Edits to a minibinder against a nuclear transport factor 2 family protein

The binder covers a surface where the target's N-terminal helix lies beside a beta sheet, presenting nonpolar side chains, charged groups and exposed backbone. The target is a nuclear transport factor 2 family protein from Litorivivens sp., or possibly one domain of it.

Target sequence: MDIIALFKAYAEAFELTYEDDDWSRLEPHFAPQACYLPGNGQTLNGREKVIAYLRDNVNKIDRRFDSRAPSLVDAAITDNQFKLTWRAEYKKEGLPDLVIGGLEIATFEDGRIVHLEDIYEPEVVAGFEWWMSEYGDRLV

The starting design is a helical minibinder of 63 residues: RRRFFREFLEQFIKMVRRFIANVDDPEERRQIMEDFMELIMIFARRRGGFDEDELEEAFREAL

Structure prediction before any mutation:
């Protein structure tokens, strides 16, 4: 199983989905019973809930900024898991830049994601919460 | 920007070489390099300001 190619296909599909808002594009990338742990203590069970959460989160946070610039910082593979260290810069005219990052772990079975987990350092969480408390009312 | 580009490239070359360090099959090594380069390009397109062909050639030349 080519884990790099599988994650690449998911990442490409996600970026296309971000552009055209066609979230059904993500369905074949997830197993029907896929589980997502977004890093806030929640657990989303089932492909439909996972995709709905991703869509809602993008709409309520990412799309409120003028631009979003994700980047790959590092990657690793352990068995059937792709581990991505990522960073994203968010810009809004008139506000300080917001920089966040974390570790995303995608577990693959039969060519599909069965488990997706986002992990954040406590200081990243605190920084995001502070930024949103100071400037969140000025996002559109 | 050119200095940032070079440092960025060096970081990712080290990462890719770590991935293939224990892969014996030459075709598997090549496929891993291609897949990883394409993954990096997905993110590089979002940053903008890079010529995709120039960036891809830089990765191929370095790997």
């Amino acid at each position: 199983m080519d884990i790099i190619a599988l994650f690449k296909a998911y990442a490409e599909a996600f970026e296309l989905t971000y552009e055209d808002d066609d979230w059904s594009r993500l369905e074949p990338h997830f197993a029907p019973q896929a589980c997502y742990l977004p890093g806030n203590g929640q657990t989303l069970n089932g492909r439909e809930k996972v995709i709905a959460y991703l869509r809602d989160n993008v709409n309520k946070i990412d799309r409120r900024f003028d631009s979003r610039a994700p980047s790959l910082v590092d990657a690793a593979i352990t068995d059937n898991q792709f581990k991505l260290t990522w960073r994203a810069e968010y810009k809004k005219e008139g506000l300080p830049d917001l920089v966040i990052g974390g570790l995303e772990i995608a577990t693959f079975e039969d060519g599909r994601i069965v488990h997706l987990e986002d992990i954040y350092e406590p200081e990243v969480v605190a920084g995001f919460e502070w930024w949103m408390s100071e400037y969140g009312d000025r996002l559109v | 920007r050119r200095r940032f580009f070079r440092e960025f490239l060096e970081q990712f070359i080290k990462m890719v070489r770590r991935f293939i360090a224990n892969v014996d099959d030459p075709e598997e090594r090549r496929q891993i390099m291609e897949d990883f380069m394409e993954l990096i390009m997905i993110f590089a397109r979002r940053r903008g300001g890079f010529d995709e062909d120039e960036l891809e050639e830089a990765f191929r030349e370095a790997l």

All structures and effects on binding described here come from computation, not experiment. Each candidate carries one or more edits to the working design, the best binder up to that point.

With I42T, in the binder's second helix, predicted affinity decreases. The isoleucine rests against target A11 and E12, whereas the threonine candidate cannot be placed reliably on the target. A smaller, more polar side chain may cover this part of the target helix less well. The starting design is retained.

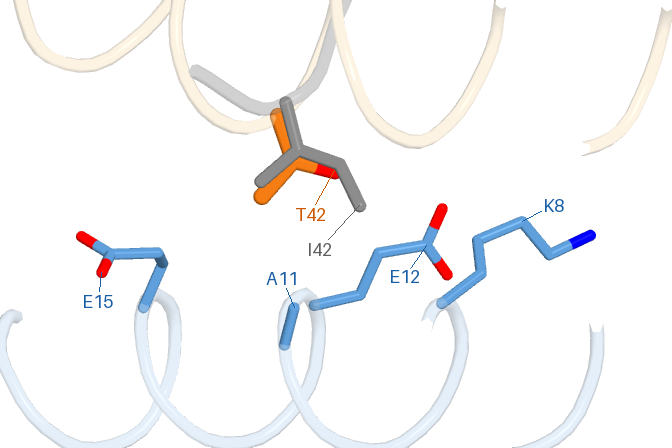
I42T near target K8, A11, E12 and E15, with the old side chain in gray, the new one in orange and target residues in blue. Here and below, any dashes link polar atoms that lie close in one sampled model; the description keeps to bonds found in a majority of the models.

L39K, on the same helix, is predicted to weaken binding greatly. The leucine sits among target F7, K8, L72 and F82, where helix meets sheet. Lysine yields no dependable model of the complex, plausibly because it brings a charge into a largely nonpolar groove, and L39 stays.

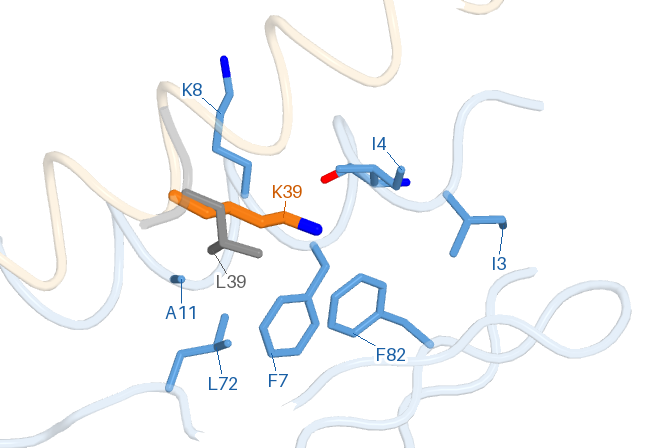
L39K laid onto the earlier design's pose, among target F7, K8, L72 and F82.

When Q31R and A44N are made together in the second helix, predicted affinity increases. Binder Q31 only grazes target D2, while R31 forms a salt bridge with it. Binder A44 has no lasting contact, while N44 hydrogen bonds to the backbone of target L72. Nearby, binder F43 trades target P70 for F7 and A11. Either edit could account for the gain, and both enter the working design.

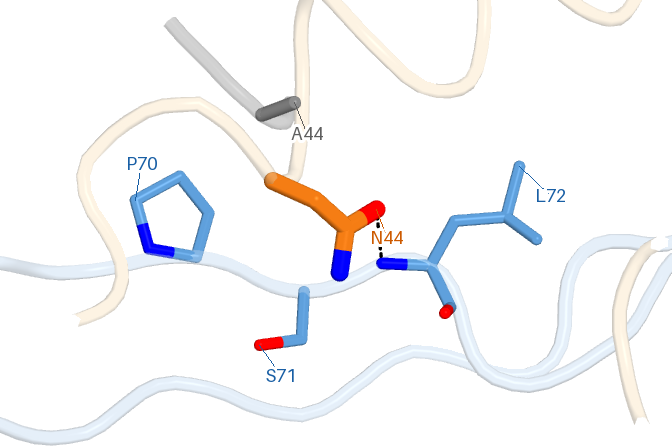
A44N beside target P70, S71 and L72.

Combining L39E with R47K lowers predicted affinity sharply. The edits replace the leucine in the groove and a loop arginine that hydrogen bonds to target S71 and pairs with target E89. No reliable bound arrangement emerges. Burying a charge at position 39 would fit the L39K result, but the two effects cannot be separated, and neither edit is kept.

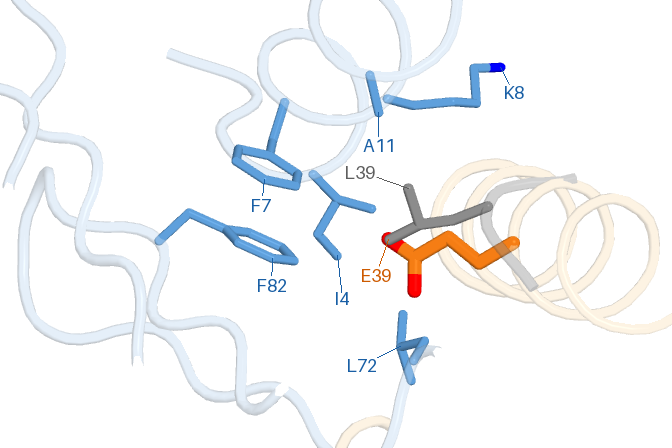
L39E laid onto the earlier design's pose, among target F7, K8, L72 and F82.

F43I, in the second helix, is predicted to weaken binding substantially. The phenylalanine spans target F7, A11, S71, L72 and L84, and the isoleucine candidate has no trustworthy placement. This arrangement of the binder may rely on the ring's reach, and the working design keeps F43.

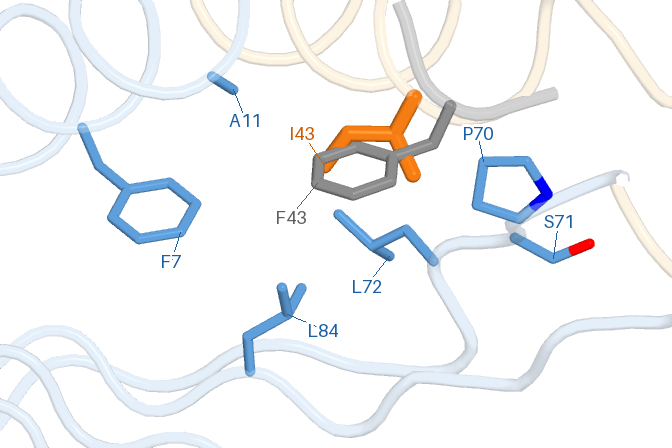
F43I with target F7, A11, P70, S71, L72 and L84.

For R18F, in the first helix, the decrease in predicted affinity is large. Arginine makes a salt bridge to target D74 and a hydrogen bond to the backbone of target A75. A phenyl ring can supply neither, which may explain why the complex is not modelled with confidence. The edit is dropped.

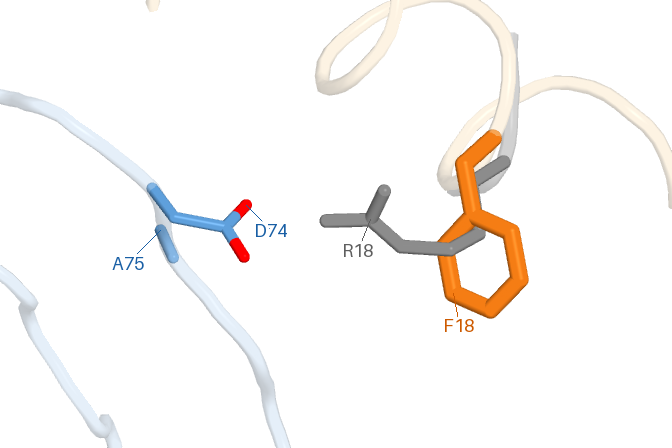
R18F beside target D74 and A75.

Predicted affinity decreases with M15R, one turn away. The methionine lies across target L72, D74 and A75. The new arginine instead pairs with D74, and binder R18 loses both its salt bridge and its backbone hydrogen bond. The two arginines appear to compete for one carboxylate, and M15 is retained despite some new packing elsewhere.

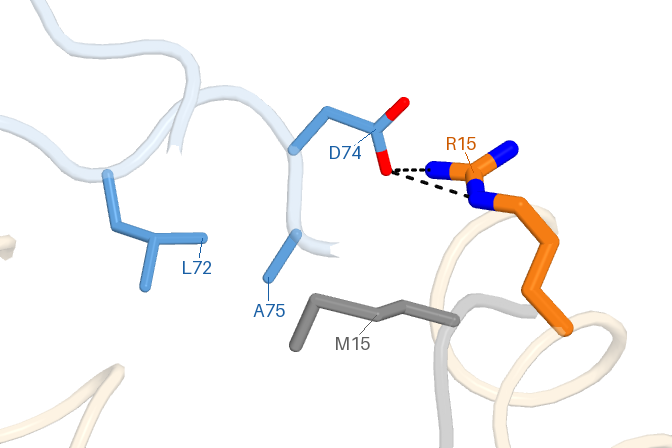
M15R against target L72, D74 and A75.

R1G, at the binder's N terminus, is predicted to strengthen binding. Neither residue touches the target consistently, so the contacts do not explain the gain. G1 joins the working design.

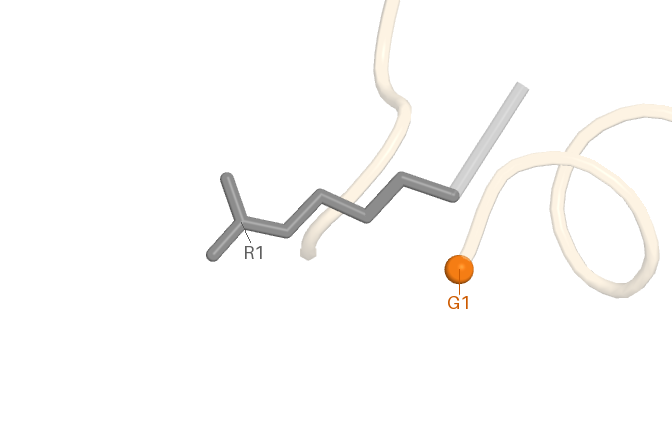
R1G, with no target residue close enough to be drawn.

E38W, in the second helix, brings a steep fall in predicted affinity. Both side chains lie against target K8, but with tryptophan, binder L39 loses target F82 and binder F43 moves from target F7 and A11 to P70. The bulky ring may unseat its neighbours from the groove, and it is not carried forward.

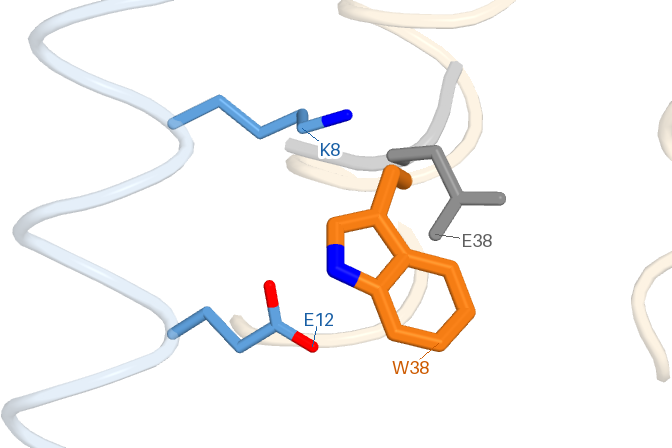
E38W near target K8 and E12.

With E38D, predicted affinity increases. In the working design the glutamate only rests against target K8, whereas aspartate keeps that contact and adds a salt bridge. The shorter side chain probably positions its carboxylate better for the lysine. D38 is adopted.

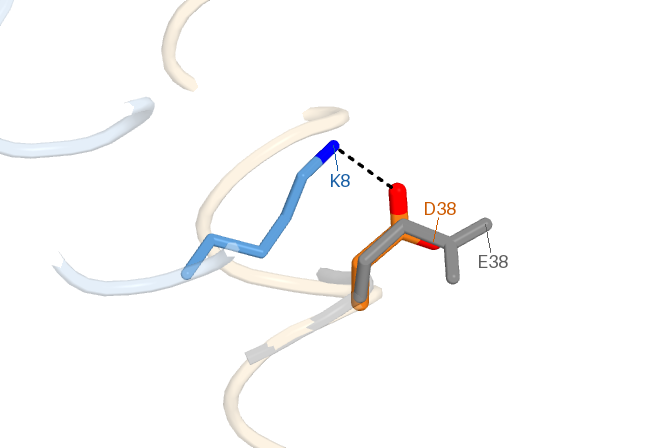
E38D beside target K8.

R18K is predicted to weaken binding markedly. Lysine keeps the positive charge but only brushes target D74 and A75, without arginine's salt bridge or backbone hydrogen bond. Together with R18F, this suggests that the site needs the guanidinium group, which can engage both partners at once. R18 stays.

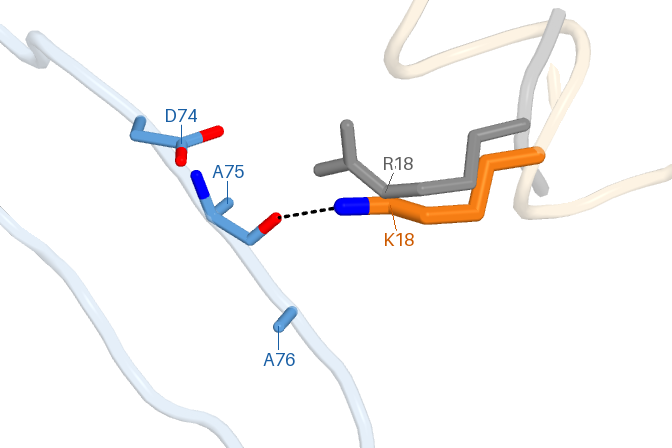
R18K with target D74, A75 and A76.

M15I decreases predicted affinity by a wide margin. Of methionine's contacts with target L72, D74 and A75, isoleucine retains only D74, and binder F36 and L39 both lose target F82. Given M15R as well, a flexible, unbranched and nonpolar side chain seems best suited to lie along this strand. The edit is discarded.

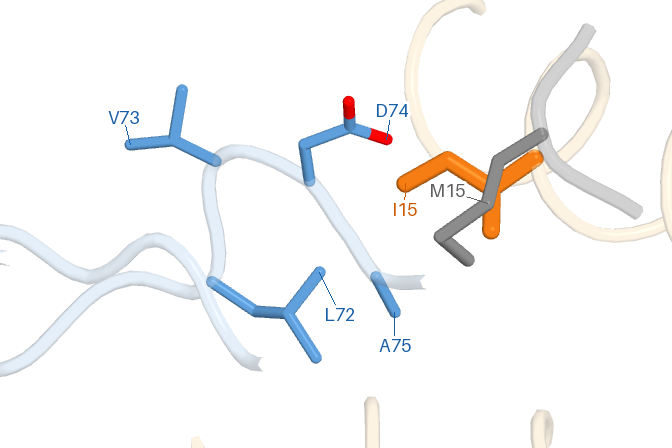
M15I along target L72, V73, D74 and A75.

I42T, now made in the updated working design, is predicted to weaken binding greatly. Threonine keeps isoleucine's contacts with target A11 and E12 and adds E15. However, binder D38 comes close to the like-charged target E12, binder F36 loses target A75, and binder L39 loses target K8. The isoleucine may help seat the whole helix, and it is retained.

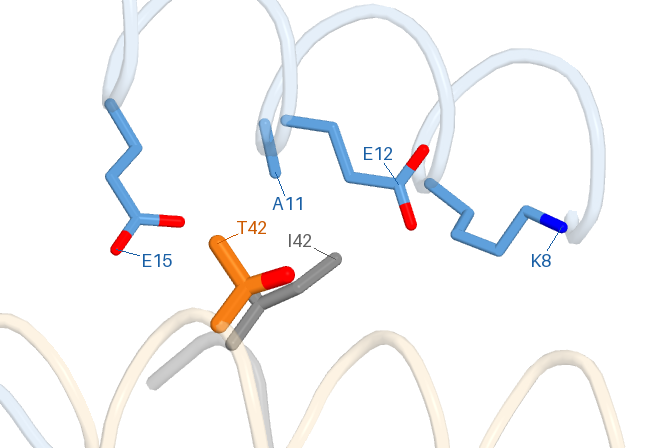
I42T with target K8, A11, E12 and E15.

Predicted affinity drops sharply with D35E, in the second helix. Both acids touch target I4 and A5, pair with target K8 and lie near the like charge of target D2. These direct contacts do not explain the result, although binder I32 loses target I4 and binder F36 loses target F82. D35 stays.

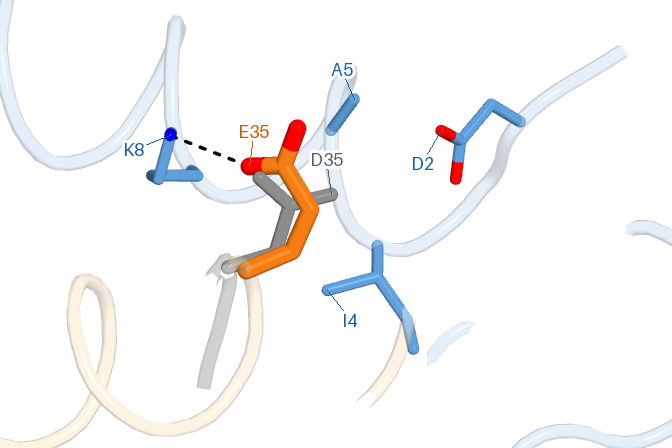
D35E among target D2, I4, A5 and K8.

N44L causes a large decrease in predicted affinity. Asparagine touches target S71 and hydrogen bonds to the backbone of target L72, while leucine makes no persistent contact. Binder F43 also loses target F7, A11 and L84. The amide probably helps hold this end of the helix against the strand, and N44 is kept.

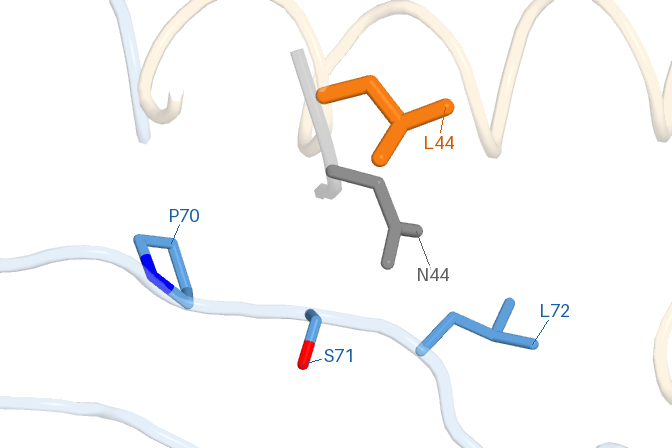
N44L beside target P70, S71 and L72.

F19W, in the first helix, is predicted to weaken binding considerably. Phenylalanine covers target I4, A75, A76 and I77. Tryptophan gains a hydrogen bond to the A75 backbone but packs only against I77, suggesting that the larger ring fits this nonpolar patch poorly. F19 remains.

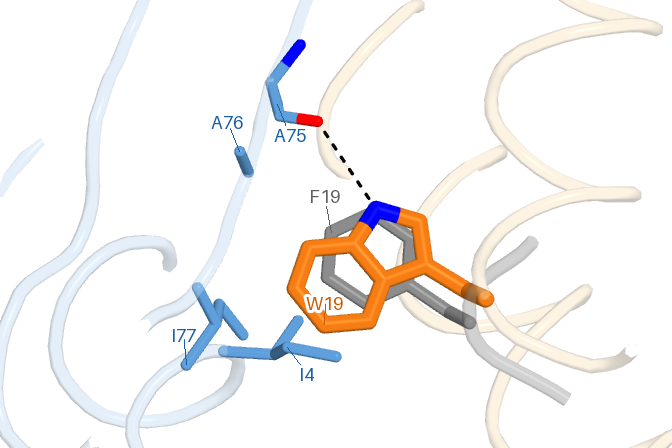
F19W with target I4, A75, A76 and I77.

When F43I is made in the working design that now includes G1 and D38, predicted affinity increases. Isoleucine gives up the ring's contacts with target F7, A11, S71 and L84, keeps L72 and adds P70, and the binder shifts on the target. Binder F4 now reaches target A69 and P70, and the backbone of binder G1 hydrogen bonds to target E89. These gains may outweigh the losses, which include the hydrogen bond from binder R18 to target A75. The two F43I candidates differ only by R1G and E38D, so one or both presumably make the shifted arrangement favorable. I43 is adopted.

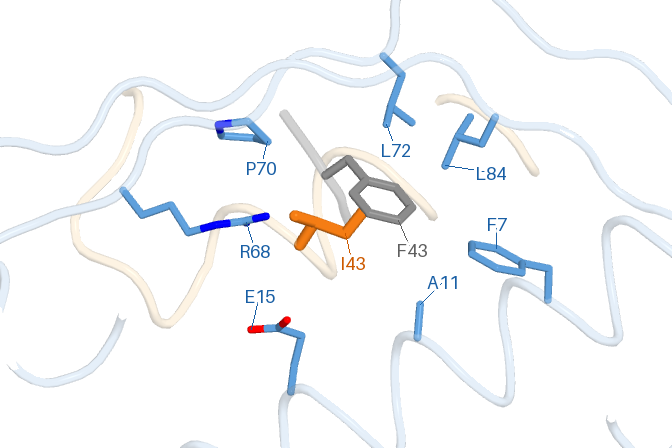
F43I with target F7, A11, E15, R68, P70, L72 and L84.

The best design overall carries R1G, Q31R, E38D, F43I and A44N. Its predicted affinity is far higher than that of the starting design, and its interface is modelled with confidence.

Final sequence: GRRFFREFLEQFIKMVRRFIANVDDPEERRRIMEDFMDLIMIINRRRGGFDEDELEEAFREAL

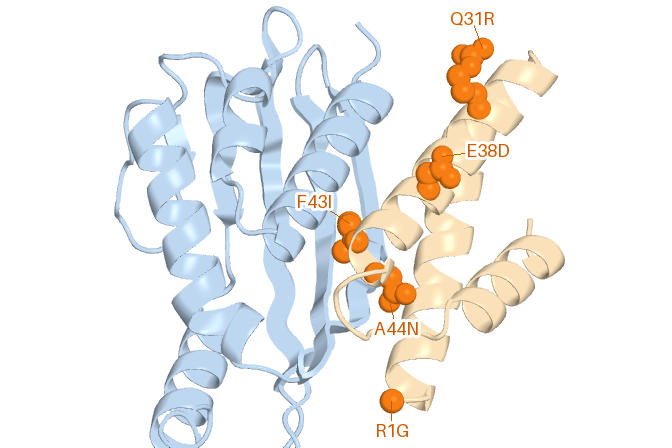
The final complex, with the target in pale blue, the binder in pale orange and the side chains that differ from the start as orange spheres.

Against this target, the predictions favor a nonpolar core between the target's helix and sheet. Binder L39 lies against target F7 and L72, binder I42 against the target helix, and binder M15 and F19 along the strand from target V73 to I77. Shape matters here, with methionine preferred at position 15 and phenylalanine at 19. In the final model, binder F4 also covers a broad patch of sheet, F36 adds to the core, and R46 and R47 pair with target acids, although none of these is edited alone.

Around the core, the predictions favor closely fitted polar groups on the binder: arginine at 18 for target D74, and aspartates at 35 and 38 for target K8. Asparagine is preferred to leucine at 44, where it bonds to the target backbone before the shift and rests on target P70 afterwards. They disfavor charge at 15 or 39, threonine at 42 and tryptophan at 19 or 38, and even the conservative edits R18K and D35E are costly. Position 43 is nonpolar throughout, but the preferred size depends on the rest of the binder, with isoleucine favored only in the design that also carries G1 and D38.